An arginine on a loop of ribonuclease P protein component 4, from a Candidatus Woesearchaeota archaeon, offered its positive charge to two glutamates of a 119-residue nanobody. Around it lay other basic residues, a helix and the edge of a strand. Every structure and outcome described here came from computational prediction, and none was measured in a laboratory.

The target sequence: MARRNFDIKGIAKERIMELFKEAEKQFDKHSERSKQYVKISLRLAAKSGIRMPKEIRRSYCRNCKSYLVSGKNSKIRTRKGKLVVSCLVCGSHRRMILKPKV

The starting nanobody, which served as the first baseline: EVQLLESGGGLVQPGGSLRLSCAASGRTFSNANMAWFRQAPGKERELVSEIVGGDMTHYADSVKGRFTISRDNSKNTLYLQMNSLKPEDTAVYYCNAGESFSDSGYEYWGQGTLVTVSS

The predicted pose of the binder on its target:
Amino acid sequence: MARRNFDIKGIAKERIMELFKEAEKQFDKHSERSKQYVKISLRLAAKSGIRMPKEIRRSYCRNCKSYLVSGKNSKIRTRKGKLVVSCLVCGSHRRMILKPKV
Amino acid sequence: EVQLLESGGGLVQPGGSLRLSCAASGRTFSNANMAWFRQAPGKERELVSEIVGGDMTHYADSVKGRFTISRDNSKNTLYLQMNSLKPEDTAVYYCNAGESFSDSGYEYWGQGTLVTVSS
Repeated sequence: MARRNFDIKGIAKERIMELFKEAEKQFDKHSERSKQYVKISLRLAAKSGIRMPKEIRRSYCRNCKSYLVSGKNSKIRTRKGKLVVSCLVCGSHRRMILKPKV
Repeated sequence: EVQLLESGGGLVQPGGSLRLSCAASGRTFSNANMAWFRQAPGKERELVSEIVGGDMTHYADSVKGRFTISRDNSKNTLYLQMNSLKPEDTAVYYCNAGESFSDSGYEYWGQGTLVTVSS
């Protein structure tokens, strides 16, 4: 039997990125499918022991798990050195504080 | 040192076009998030368009169909093609790159380039 080193965390990240691409494709016609892809991604990250990839962290709502598309169901702006992501589906806000590199 | 340098702003008549460029140096951003924000006088700086995960593009509703974000990885440069410009598009436009989240992530900002749409 072939044995190989298996990059479980790298594969999980790739799968999560694929799921978010599918969420994007389905958003206009099947927004509930897009939400389901976000939920699957969250479970995969938890099962694989990784955090959600930084690239998509502002593309979903932590509260209602909706896939977020800037300008349709979310709004992103800066205030006093913070990013503010507003989910227009459930009304929640997420504020992300940046720290300088030391 | 990472630097983002915007260019391409200027004065243009309604209905005109401009192409903004953001040349990045000090780091490769080929798979990073990159974005354009804008700030009109007296308003918050708001997202205009972004590339997420290297190839997913999002647009604010106010610019969808008129603006196109793109990236040339060989030049480490982000672009915003702005067509059918309206007076409402008047703002300072800022390039943004990197991660928006805490811990070891950093966001980088350019100095901004002014776009004025006026008769």

Residues are numbered sequentially along each chain, not by an antibody scheme.

The first variant changed H to I at position 58 in CDR2 and Y to N at position 106 in CDR3. The histidine had hydrogen-bonded to the target's E24 and Y67 and touched V69, while the tyrosine lay against the target's K99, P100 and K101. The pair was predicted to be strongly deleterious, and no reliable pose emerged. Losing the hydrogen bonds, the aromatic surface or both could have been responsible.

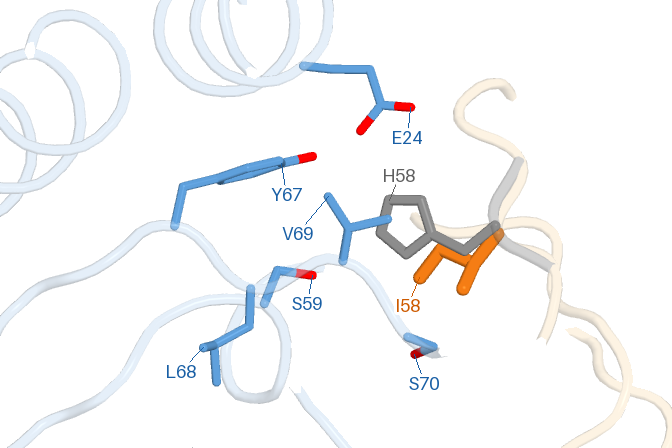
H to I at position 58, overlaid on the baseline pose, with the old side chain gray, the new one orange and target residues including E24, Y67 and V69 blue. Dashes in these pictures mark polar contacts in a single prediction; some don't hold up in repeat predictions, and the text doesn't count them.

Next came E to R at position 107 in CDR3, where the glutamate formed a salt bridge with the target's R58 and contacted L83 and L98. The prediction was strongly deleterious, with no dependable placement of the nanobody. Reversing the charge probably turned attraction to that arginine into repulsion.

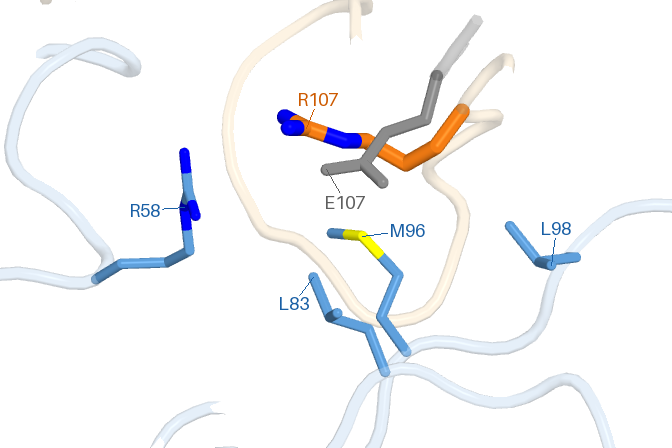
E to R at position 107, with target R58, L83, M96 and L98.

The binder's E50, in CDR2, also paired with the target's R58 and hydrogen-bonded to S70. Changing E to T at position 50 was predicted to be highly deleterious and left the pose uncertain. Threonine is uncharged and was probably too short to reach these partners.

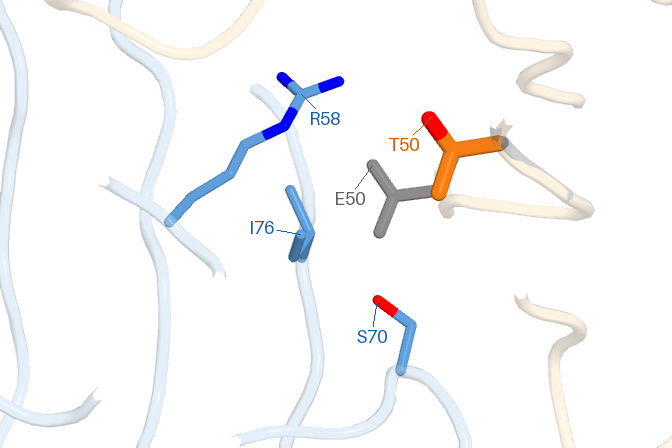
E to T at position 50, overlaid on the baseline pose near target R58, S70 and I76.

In CDR3, F to Y at position 101 added a hydroxyl to a ring that rested on the target's R57, R58, R94 and M96. This was predicted to be neutral, so the baseline stayed. The tyrosine held no consistent contact, suggesting that the original ring's packing contributed little.

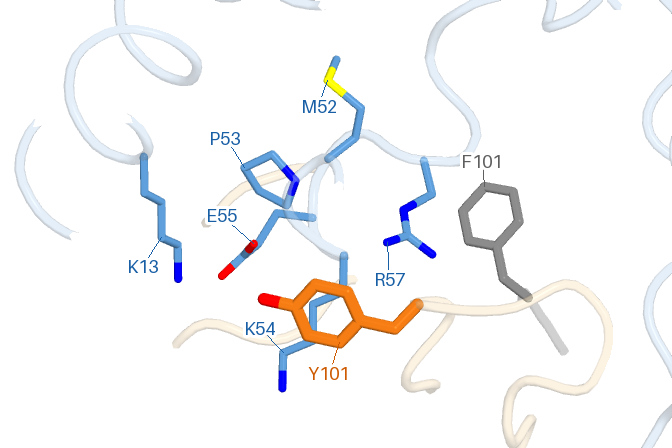
F to Y at position 101, with the old binder overlaid on the new pose near target K54, E55 and R57.

Another variant combined F to L at position 101 with D to T at position 55, removing both that ring and a CDR2 salt bridge to the target's K21. Together the changes were predicted to be neutral. The threonine only grazed K21, and the leucine brushed the target's R57 and I97. Neither original interaction seemed essential.

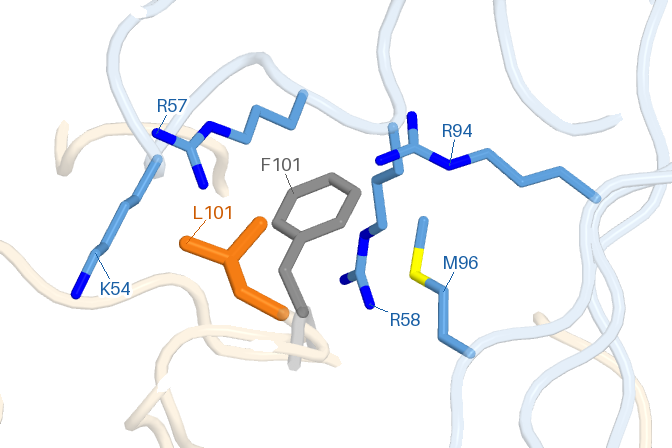
F to L at position 101, with target R57, R58, R94 and M96.

E to Y at position 50 put an aromatic ring in place of the glutamate that engaged the target's R58 and S70. It was predicted to be severely deleterious, and no convincing pose was found. Since small threonine and large tyrosine fared alike, the missing carboxylate was a likelier cause than size alone.

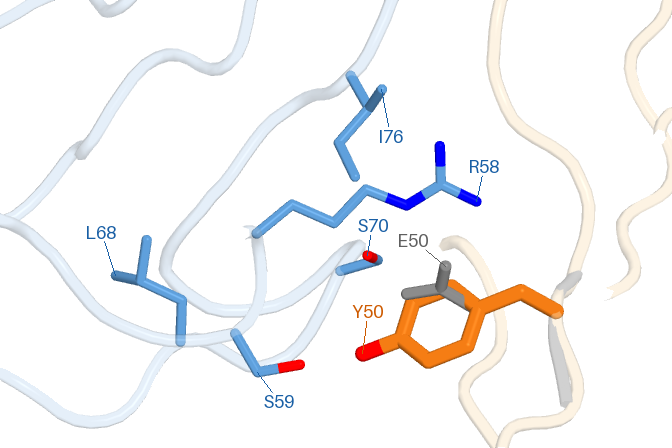
E to Y at position 50, overlaid on the baseline pose near target R58, L68 and S70.

D to L at position 103 replaced a CDR3 aspartate that had no lasting contact with the target. The change was predicted to be deleterious, though less so than those at position 50, and the pose became unreliable. Contacts did not explain this; the aspartate may have shaped the loop or complemented the target's positive charge.

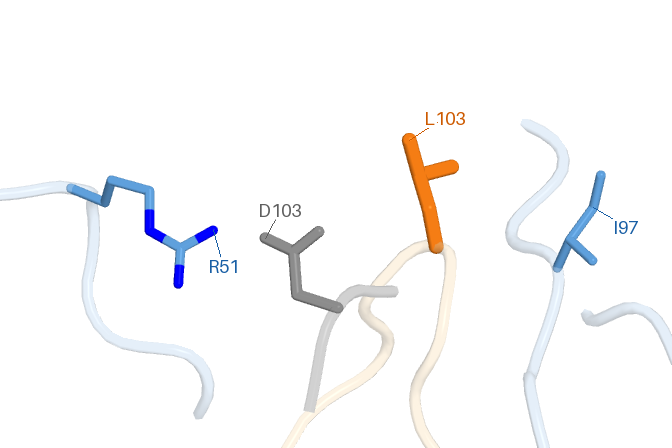
D to L at position 103, overlaid on the baseline pose near target R51 and I97.

The binder's E99, in CDR3, leaned on the target's K54. Changing E to Q at position 99 gave a neutral prediction. The glutamine just skimmed K54, and with no salt bridge to lose, removing the charge apparently cost little.

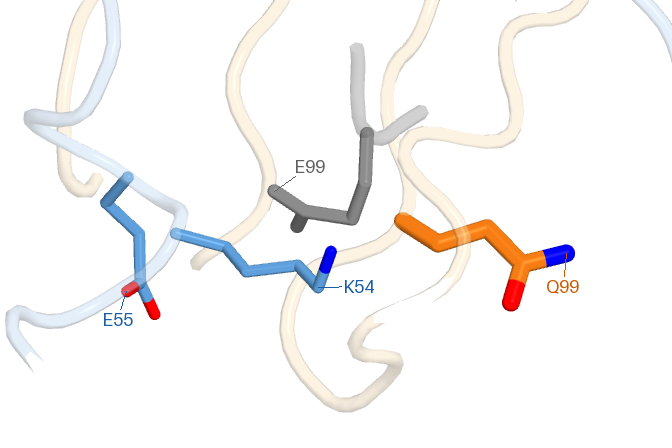
E to Q at position 99, with target K54 and E55.

Y to V at position 106 shrank the side chain lying along the target's K99, P100 and K101. This was predicted to be strongly deleterious, with no trustworthy pose. A broad ring can cover proline and the hydrocarbon stems of lysines, which valine probably could not. Losing this tyrosine might therefore have been enough to account for the first variant's result.

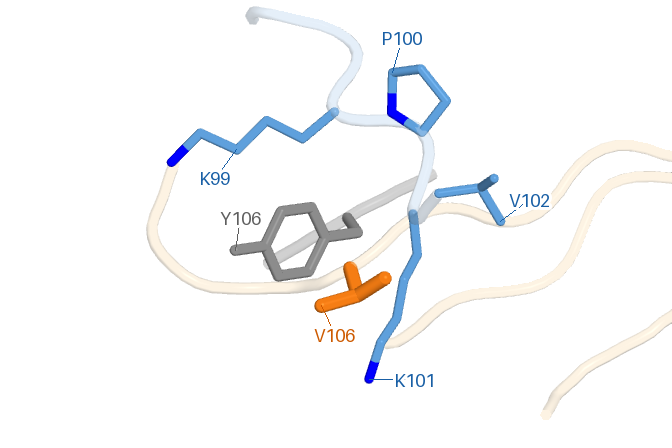
Y to V at position 106, with target K99, P100, K101 and V102.

In CDR2, G to L at position 53 added a side chain where glycine had only light contact with the target's M17 and E55. The change was predicted to be strongly beneficial and became the baseline. The leucine settled against F20 and K21 on the target's helix, probably burying nonpolar surface that glycine had left uncovered. Other contacts shifted too: the binder's M56 reached the target's E24, its F101 left R94 and M96 for E55, and its K64 was no longer close to the like-charged K72.

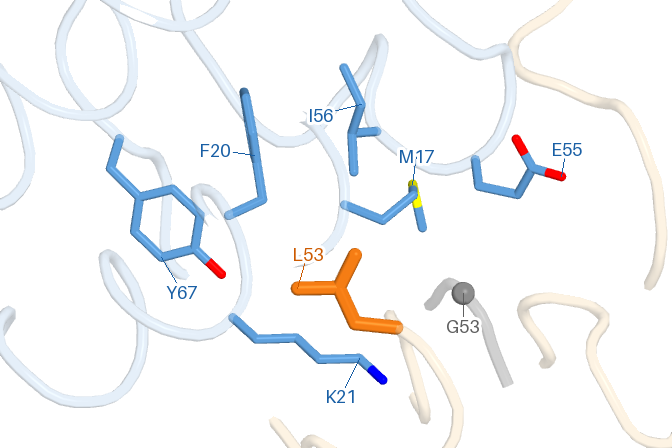
G to L at position 53, with target M17, F20, K21 and E55.

On this baseline, F to Y at position 101 was tried again, with the phenylalanine now touching the target's E55. The predicted effect was again neutral. The tyrosine made only glancing contact with the target's I97, and the binder's N33 picked up packing against E55. Position 101 still looked tolerant.

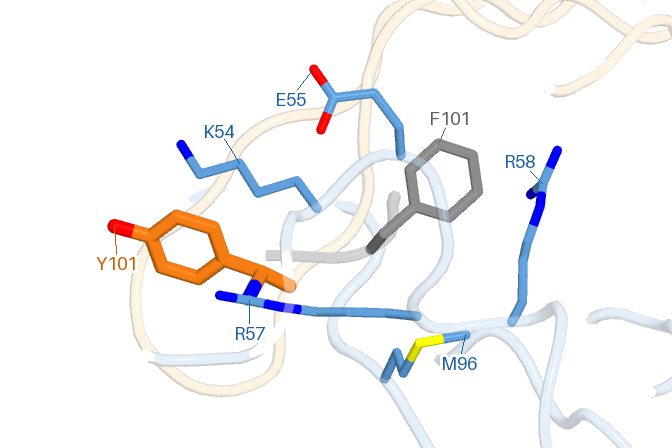
F to Y at position 101, with target K54, E55, R57 and R58.

M to A at position 56 trimmed a CDR2 side chain that lay on the target's K21 and E24. Predicted to be beneficial, it was carried forward. The alanine kept the contact with E24, while the binder's L53 shifted from the target's F20 toward M17 and its F101 let go of E55. Removing a long, flexible side chain may have eased the loop's fit against the helix.

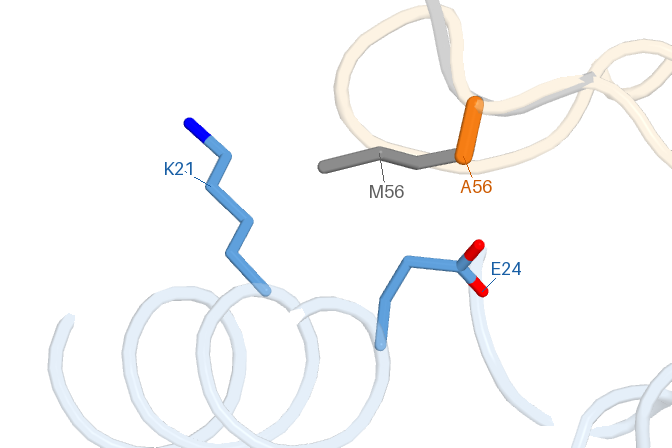
M to A at position 56, with target K21 and E24.

The next variant paired D to Y at position 55 with E to D at position 107. By then the aspartate had no regular partner, while the glutamate still bridged to the target's R58. The combination was predicted to be beneficial and became the baseline. The new tyrosine lay against the target's K21, and the shorter acid kept its salt bridge. The binder's E99 replaced E50 as a partner of that arginine, its Y106 gained the target's I97, and its L53 returned to F20, leaving M17 and I56. Added helix packing or rearranged charge pairing could have helped, and neither change could be credited alone.

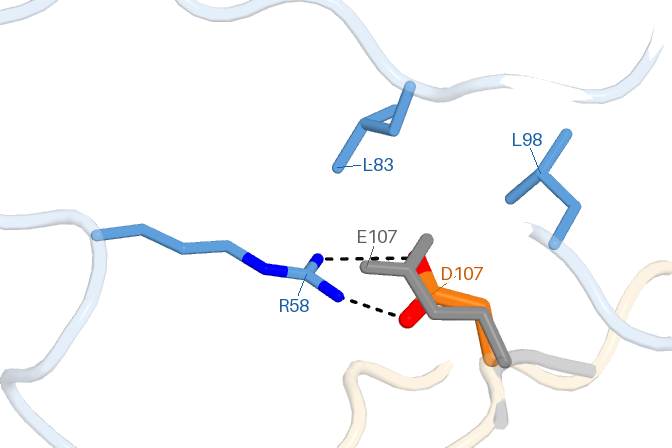
E to D at position 107, with target R58, L83 and L98.

E to Q at position 99 was then repeated, this time removing a salt bridge to the target's R58. The prediction remained neutral. The glutamine still rested against the arginine, although the binder's Y106 lost the target's I97. The acid at position 107 may have supplied enough countercharge.

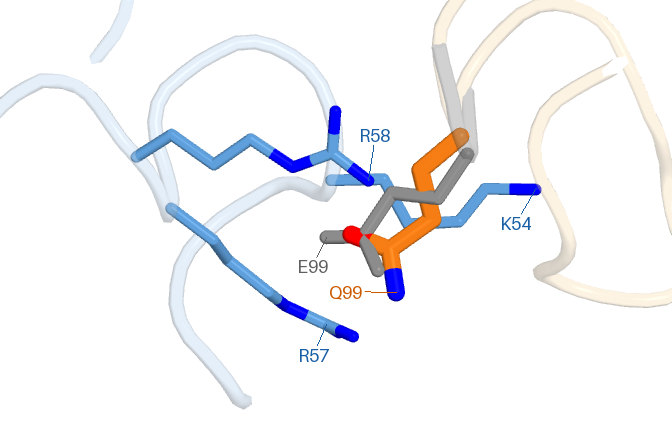
E to Q at position 99, with target K54, R57 and R58.

S to N at position 100 enlarged a CDR3 residue touching the target's K54 and E55. This too was predicted to be neutral. Asparagine kept both contacts, so either small polar side chain seemed to fit.

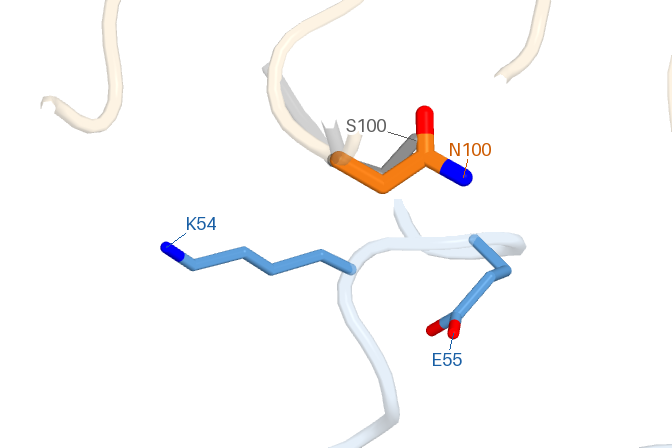
S to N at position 100, with target K54 and E55.

A further variant made two changes, L to I at position 53 and S to R at position 100. The leucine had covered the target's F20, K21 and E24, and the serine its K54 and E55. The pair was predicted to be deleterious. Isoleucine kept F20 and K21 but traded E24 for Y67, while arginine scarcely met K54 and E55. The different branching may have fitted the helix less well, or the added positive charge may have been repelled; the variant could not separate the two.

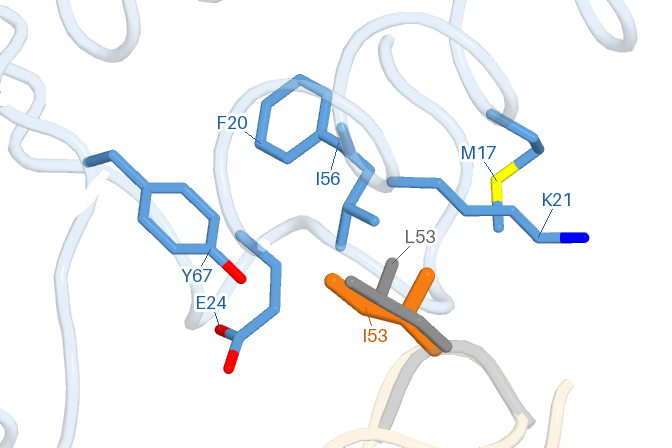
L to I at position 53, with target F20, K21, E24 and Y67.

The best design overall carried L53, Y55, A56 and D107. It was predicted to be far better than the starting nanobody, with a confidently modelled interface.

Its sequence: EVQLLESGGGLVQPGGSLRLSCAASGRTFSNANMAWFRQAPGKERELVSEIVLGYATHYADSVKGRFTISRDNSKNTLYLQMNSLKPEDTAVYYCNAGESFSDSGYDYWGQGTLVTVSS

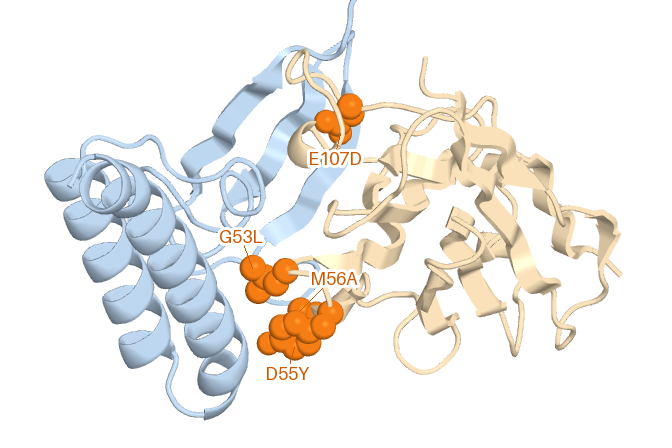
The final complex, with the target pale blue, the binder pale orange and the side chains that differ from the start shown as orange spheres.

Against this target, the predictions favored leucine at binder position 53 to cover the helix at F20 and K21, with a small residue at 56. Tyrosine at 55 suited the same helix, though it was tested only together with aspartate at 107. They also favored an acid at 107 facing the target's R58, glutamate at 50 beside the target's S70, and tyrosine at 106 along the target's I97 to P100. The binder's H58 kept a hydrogen bond to the target's E24 but was never changed alone. Untested framework contacts completed the modelled interface: the binder's R45 and L47 paired backbones with the target's strand at T78 and I76, its F37 and W109 added packing, and its E44 bridged to R77 and R79.

Binder positions 99, 100 and 101 tolerated conservative changes without predicted gain. The predictions argued against a positive charge at 107, a small side chain at 106, removal of the acid at 50 or 103, and isoleucine at 53 combined with arginine at 100.